Engineer: The binder covers a surface of helices and neighbouring loops on a PIN domain-containing protein from the Rhizobium/Agrobacterium group.

The target is: MLKQDAKSNRRMLLLDTTILSARARKRPPEGLRDWLAEASEVAHLCICFPVLMEIKRGLYLSRDEDTKARVLRAIEDIEQSDFFYLGLGRETEDILAQMMASPALKKFWFPNPAQRRQRVSHDLMISAVAITYGTPIVTTDGDFAEIDRYFSLPGVYNPLTGKWVVISVEPIELPRIKGSLADPTM

The starting minibinder, our initial template, is: GLEELVKEMEELKAKMWDQVSPAVRNYVNRALGFARIIAKDPDNEQAKERLARLLKNFEENFEQWEKDLPGAEDTRRFMKAVREFLALV

Predicted starting complex, target first:
Amino acid sequence: MLKQDAKSNRRMLLLDTTILSARARKRPPEGLRDWLAEASEVAHLCICFPVLMEIKRGLYLSRDEDTKARVLRAIEDIEQSDFFYLGLGRETEDILAQMMASPALKKFWFPNPAQRRQRVSHDLMISAVAITYGTPIVTTDGDFAEIDRYFSLPGVYNPLTGKWVVISVEPIELPRIKGSLADPTM
Amino acid sequence: GLEELVKEMEELKAKMWDQVSPAVRNYVNRALGFARIIAKDPDNEQAKERLARLLKNFEENFEQWEKDLPGAEDTRRFMKAVREFLALV
């Protein structure tokens, strides 16, 4: 497990699966690579176990060689990047257990019989890491804003809209992905 | 007034920080941040609503999981300061 013992004054930001896996799509979000470069100038970009696990699971589920190759390249890009790895620790265990004991958050981890596969609550695990380390989450997934309603998060930023959907109380100016769908006149 | 309560929150944060859980630390940081936003812009109704919701949810979590842990007395004083702050705005 990685300890959070970084000595930089820069704010840490936790990237979720929606950001890191986007390179493996057939049509990746335009400007994502530039966004990562710009954001890394003002913040330490972090990854965590549940996000990496979700990306690697895609490799083992792939039956298509083109998809497998894209996922492999995404993993290689992550390995070549200066991401800080945030691990699961004892404090993360307690936070996640409290979240799972909350009736309002049950839908994020309780089996859904309409789904073919039971899913582990990856959003709750990512949220627990974020709380443990005090790091805002960078994501395009709306579920984190809903989690925040019941179990407060350090912040949630959507780089497509350029908005903090959960306000970080120690704000940092972050770029948005160029050509974002966040333009309210569109 | 509002500035005195923000200062009290800051002093309580400093006193309890090393003794409390990450969940309490996260609550304290968010509550203080909203309070500072409201103190600078008292007409910010969104920030007031978010601070009120944060306090309500944290009071429930505190009663259930944090009330018997180290730092609980200072956490109660912090929550009281937030409640008093909201009553003034």

Analyst: Every structure and outcome here is computed, and nothing about binding comes from measurement.

Engineer: What does p.Asn57Glu do in the binder's helix 3?

Analyst: It is inferior by the score, so the template stays. Asn57 hydrogen-bonds to the backbone of target Arg149, while the variant has no reliable placement. Glutamate cannot donate a hydrogen bond as the amide can, which may be the cost.

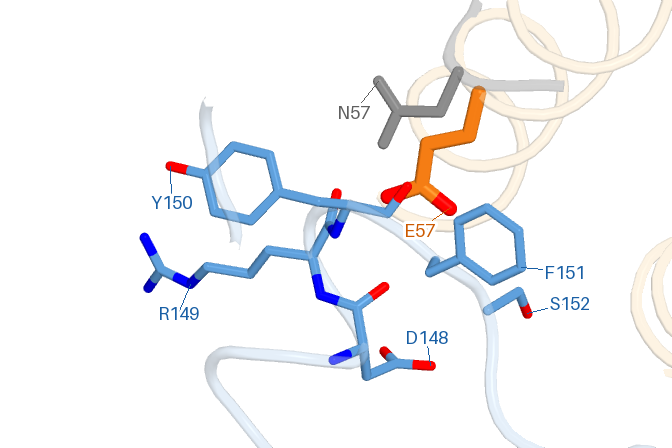
Mutation p.Asn57Glu is laid onto the template's pose, with the old side chain gray, the new one orange and target Asp148 through Ser152 blue. The close-ups each come from a single predicted structure, whose polar contacts are dashed; the text follows the consensus of the predictions, so the two can differ.

Engineer: And p.Gly33Asp in helix 2 with p.Glu66Gln in helix 3?

Analyst: The pair scores as inferior and is dropped. In the template, Gly33 grazes target Val169 and Glu66 grazes target Gln98. The variant's placement is uncertain, and those light contacts don't explain the result.

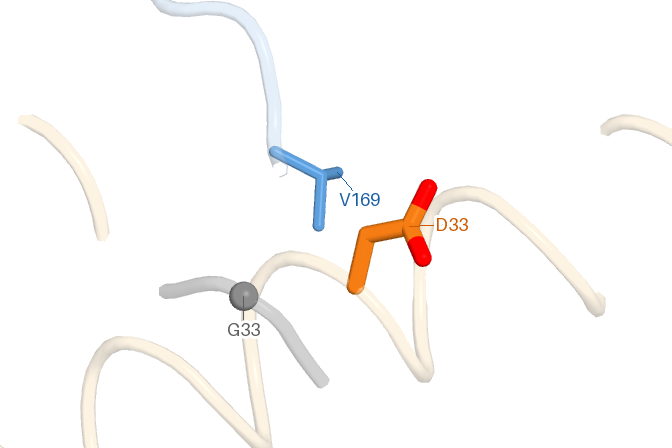
Mutation p.Gly33Asp is shown beside target Val169.

Engineer: What about p.Pro22Ala in helix 2?

Analyst: It is superior by the score and becomes the template. Pro22 rests against target Glu91 and Ile95. Ala22 keeps only Glu91 but adds a backbone hydrogen bond to it, plausibly because alanine has the backbone NH that proline lacks. Binder Arg25 also gains a salt bridge to that glutamate.

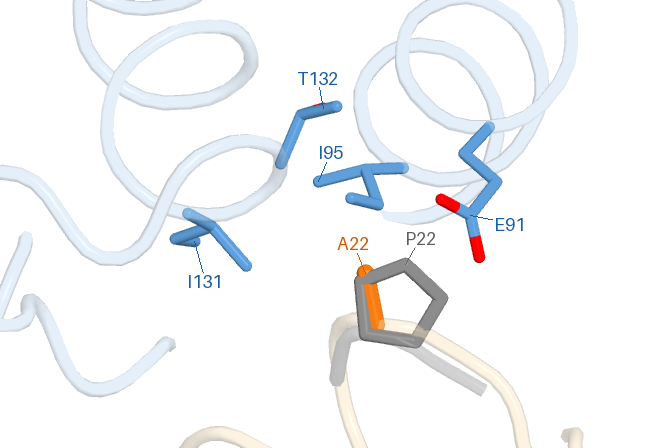
Mutation p.Pro22Ala appears with target Glu91, Ile95 and Ile131.

Engineer: How do p.Arg30Lys, p.Asn61His and p.Glu66Pro fare?

Analyst: They are inferior, and none is kept. Lys30 forms a salt bridge with target Asp148 but lacks arginine's hydrogen bonds to the target backbone at Pro154 and Ile167. His61 meets target Phe151, while Pro66 loses a hydrogen bond to target Gln98 and may strain helix 3. Their effects can't be separated.

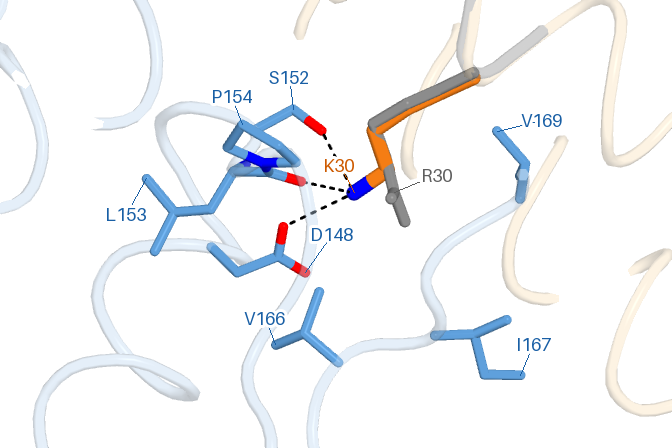
Mutation p.Arg30Lys is drawn with target Asp148, Leu153, Pro154 and Ile167.

Engineer: What happens with p.Phe34Ile, p.Leu54Ile and p.Asn61Thr?

Analyst: That variant is far inferior by the score, so the template holds. Phe34 lies against target Val169, Leu54 brushes target Ser152, and Asn61 brushes target Tyr150 and Phe151. No dependable complex emerges afterwards. All three replacements are beta-branched, which may suit these helices poorly.

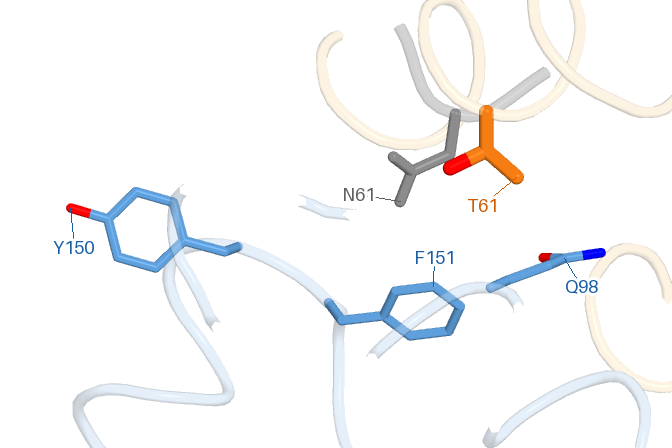
Mutation p.Asn61Thr appears near target Gln98, Tyr150 and Phe151.

Engineer: And p.Arg53Gln with p.Leu54Val, both in helix 3?

Analyst: These are superior and carry forward. Arg53 has no lasting contact, whereas Gln53 lightly touches target Asp148 and Arg149. Val54, like leucine, only grazes target Ser152. Binder Asn61 and Trp65 settle against target Phe151, though Trp65 leaves target Ala101. Less positive charge near target Arg149 might help, but neither mutation is isolated.

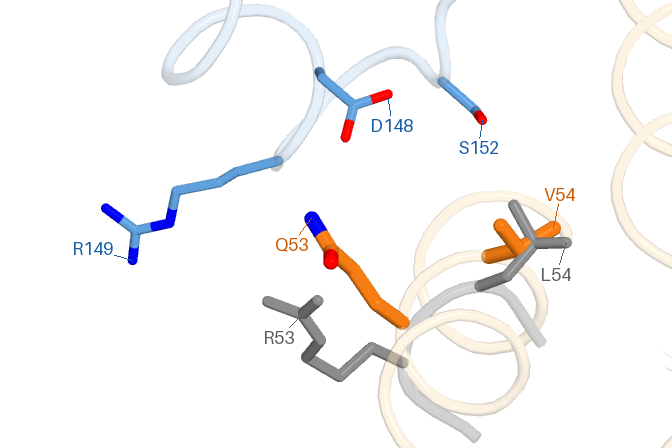
Mutations p.Arg53Gln and p.Leu54Val are shown with target Asp148, Arg149 and Ser152.

Engineer: What does p.Arg25Tyr do in helix 2?

Analyst: By the score it is far inferior, and arginine stays. The salt bridge to target Glu91 disappears, and neutral tyrosine finds no stable partner. Binder Ala22, Asn26 and Arg30 also lose packing, despite a new bridge from Arg50 to target Asp148. The Arg25 charge pair probably steadies helix 2 in this template.

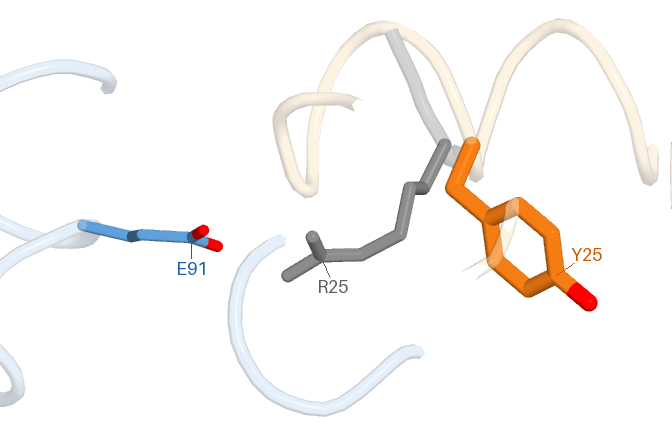
Mutation p.Arg25Tyr is drawn beside target Glu91.

Engineer: How about p.Gln53Glu with p.Glu66Thr?

Analyst: The result is inferior, and both are discarded. Glu53 turns a light touch into a salt bridge with target Arg149, but Thr66 loses the hydrogen bond to target Gln98, and helix 2 loses packing. An added charge pair need not improve the whole interface.

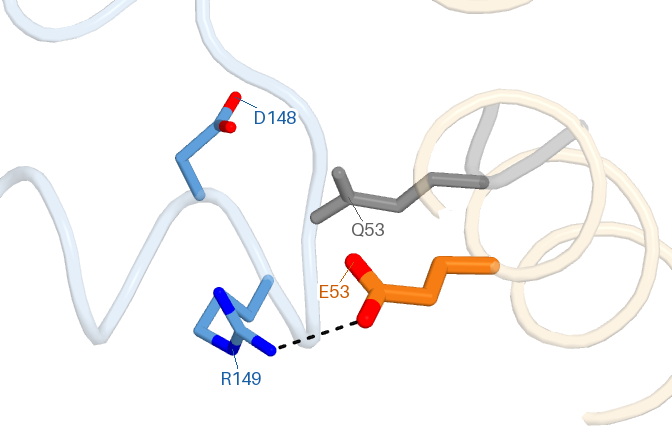
Mutation p.Gln53Glu appears with target Asp148 and Arg149.

Engineer: And p.Ser21Tyr in a loop, with p.Tyr27Ile and p.Asn61Val in the helices?

Analyst: They score as far inferior, leaving the template unchanged. Ser21 skims target Glu91, Tyr27 leans on target Ser152, and Asn61 on target Phe151. The variant cannot be placed with confidence, so the cause remains unclear.

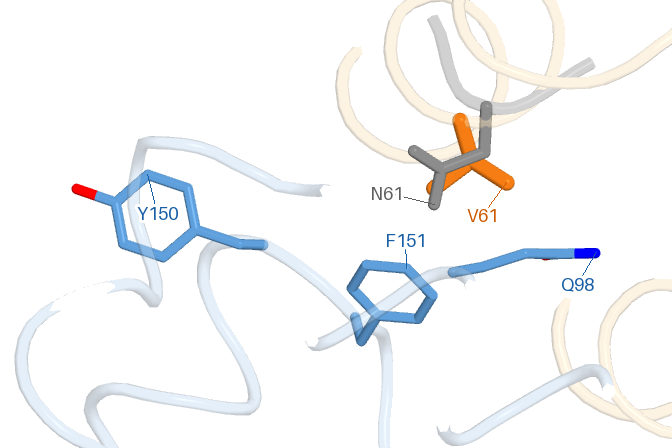
Mutation p.Asn61Val is shown near target Gln98, Tyr150 and Phe151.

Engineer: What about p.Gln46Glu and p.Trp65His in helix 3?

Analyst: This variant is inferior and is set aside. Either residue at 46 contacts target Ile167. His65 keeps target Gln98, and Asn61 gains a hydrogen bond there, but both lose target Phe151. The smaller, more polar ring may cover this patch less well.

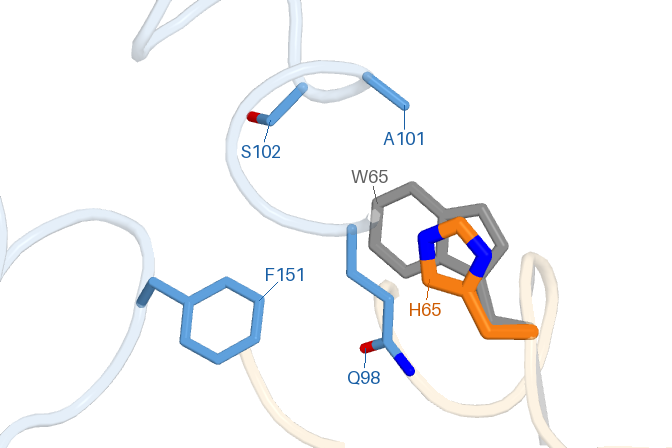
Mutation p.Trp65His is drawn with target Gln98, Ala101 and Phe151.

Engineer: How do p.Ala23Leu and p.Tyr27Asp fare in helix 2?

Analyst: They are far superior by the score and enter the template. Ala23 hardly reaches the target, while Leu23 nestles against target Ile131 and Phe151. Asp27 touches target Ser152 less than tyrosine does. Binder Asn57 takes over from Arg30 in hydrogen-bonding to that serine, and Gln53 bonds to the backbone of target Arg149. Better hydrophobic filling is a plausible reason, though either mutation could contribute.

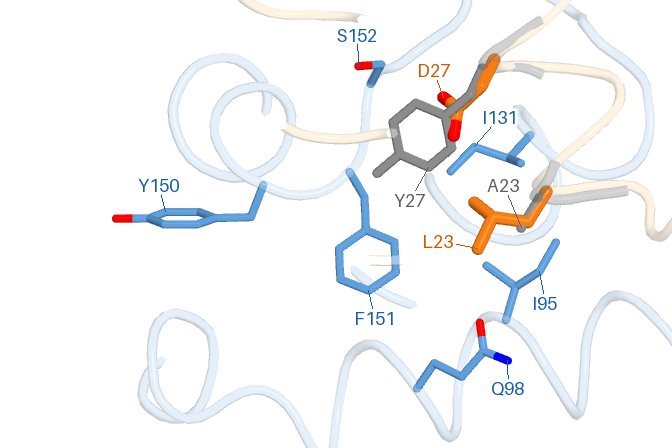
Mutations p.Ala23Leu and p.Tyr27Asp appear with target Ile131, Phe151 and Ser152.

Engineer: What happens with p.Asn29Glu, p.Arg30Phe and p.Asn57Trp?

Analyst: The set is far inferior and is not kept. Glu29 loses a faint contact with target Val169. Phe30 lies along the target's loops without arginine's backbone bonds. Trp57 merely grazes target Tyr150, giving up asparagine's hydrogen bonds to target Asp148, Arg149 and Ser152. Together with p.Asn57Glu, this suggests a small amide suits that position.

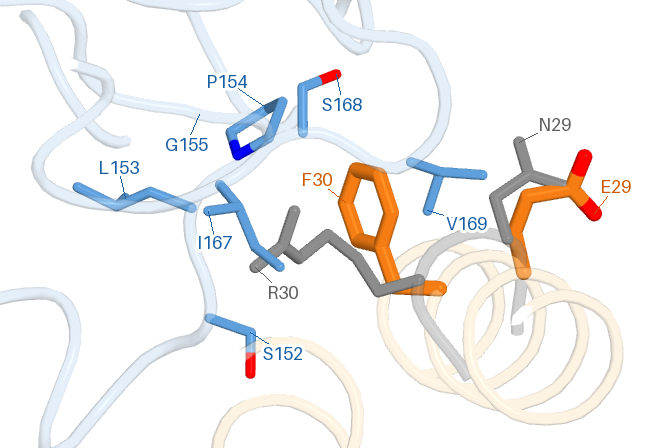
Mutations p.Arg30Phe and p.Asn29Glu are shown with target Leu153, Pro154 and Val169.

Engineer: And p.Asn26Tyr, p.Arg30Leu and p.Asn61Tyr?

Analyst: Superior by the score, this variant becomes the template. Tyr26 keeps the hydrogen bond to the backbone of target Ser152 and extends its packing from target Ile131 to Ser152 and Pro154. Leu30 gives up arginine's backbone bonds, and Tyr61 keeps target Phe151 but loses a bond to target Tyr150. Binder Leu23 shifts from target Ile131 to Ile95, while Phe34 and Ile37 gain contacts. Broader packing apparently outweighs the lost hydrogen bonds.

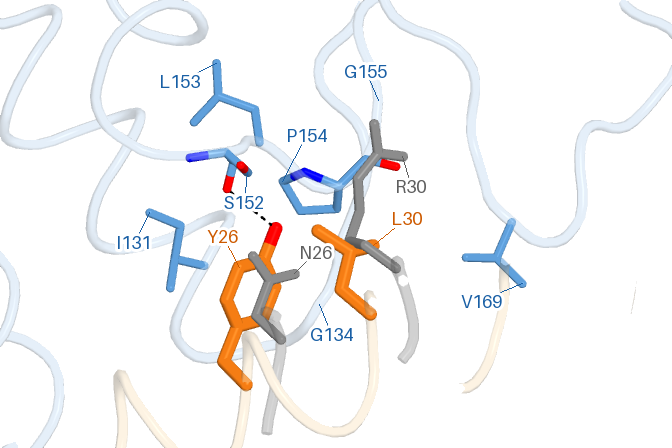
Mutations p.Arg30Leu and p.Asn26Tyr are drawn with target Ile131, Ser152, Leu153 and Pro154.

Engineer: What about p.Tyr26Met, p.Val54Ser and p.Trp65Lys?

Analyst: They are inferior by a wide margin, so the template stands. Met26 keeps target Ile131 and Pro154 but has no hydroxyl to bond with target Ser152. Position 54 still only skims that serine. Lys65 loses tryptophan's packing against target Gln98 and Ala101, and binder Tyr61 leaves target Phe151. Losing either aromatic side chain could matter.

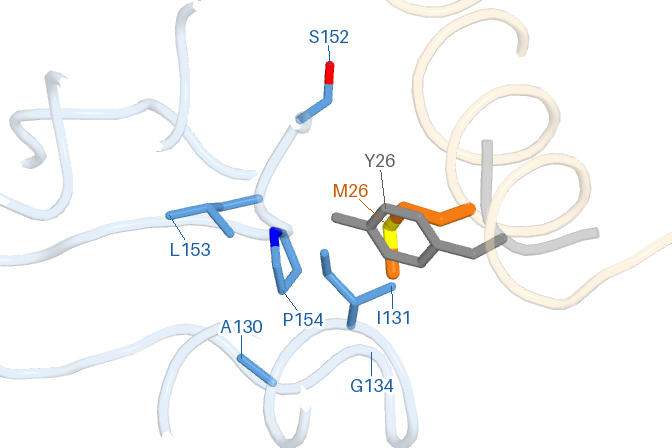
Mutation p.Tyr26Met appears with target Ile131, Ser152 and Pro154.

Engineer: How do p.Asp27Leu and p.Phe34Met fare?

Analyst: The score marks them far inferior, and neither stays. Position 27 brushes target Ser152 either way. Met34 retains target Ile167 and Val169 but loses Ser168, and binder Leu23, Tyr26 and Tyr61 lose some packing. A flexible chain may fit this target loop less well than a flat ring, though Leu27 could share responsibility.

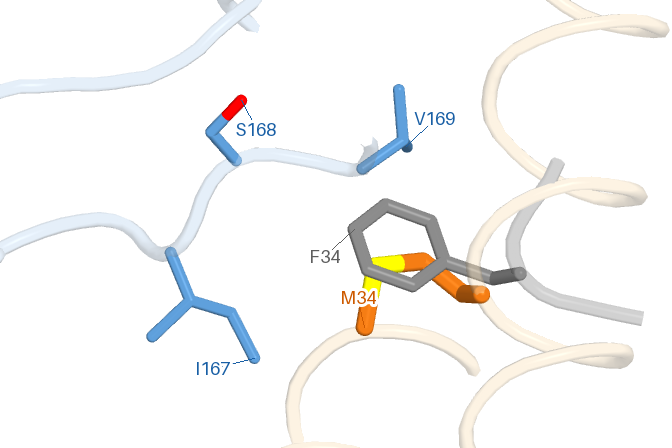
Mutation p.Phe34Met is shown beside target Ile167, Ser168 and Val169.

Engineer: Which design ranks highest overall?

Analyst: The template carrying p.Pro22Ala, p.Ala23Leu, p.Asn26Tyr, p.Tyr27Asp, p.Arg30Leu, p.Arg53Gln, p.Leu54Val and p.Asn61Tyr. It is far superior to the start by the score, with a confidently predicted interface.

Its sequence is: GLEELVKEMEELKAKMWDQVSALVRYDVNLALGFARIIAKDPDNEQAKERLAQVLKNFEEYFEQWEKDLPGAEDTRRFMKAVREFLALV

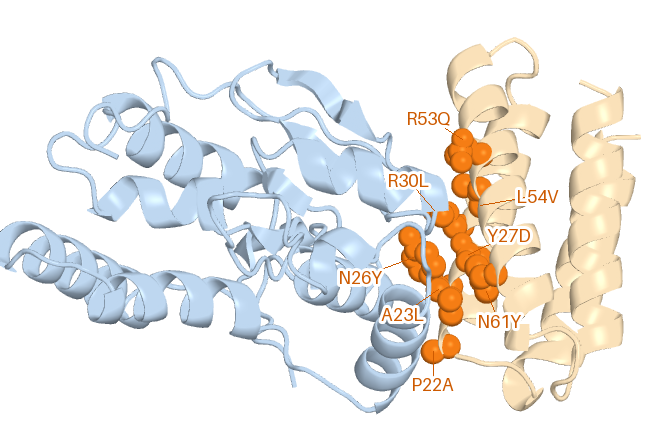
The final complex has the target pale blue and the binder pale orange, with side chains that differ from the start as orange spheres.

Engineer: What does this target want from a binder?

Analyst: The predictions favor hydrophobic and aromatic packing beside hydrogen bonds to the target's backbone. On helix 2, that means small Ala22 by target Glu91, Leu23 against target Ile95 and Phe151, and Tyr26 both packing and bonding at target Ser152. Binder Phe34 and Ile37 cover the target loop around Val169.

On helix 3, they favor amides at 53 and 57 for the backbone of target Asp148 and Arg149, and aromatics at 61 and 65 for target Phe151, Gln98 and Ala101. Binder Arg50 pairs with target Asp148, Gln46 rests on target Ile167, and Glu66 bonds to target Gln98.

They disfavor proline at binder position 22, tyrosine at 25 and glutamate at 57. Less certainly, since those mutations come in groups, they also argue against replacing binder Tyr26, Phe34, Trp65 or Glu66.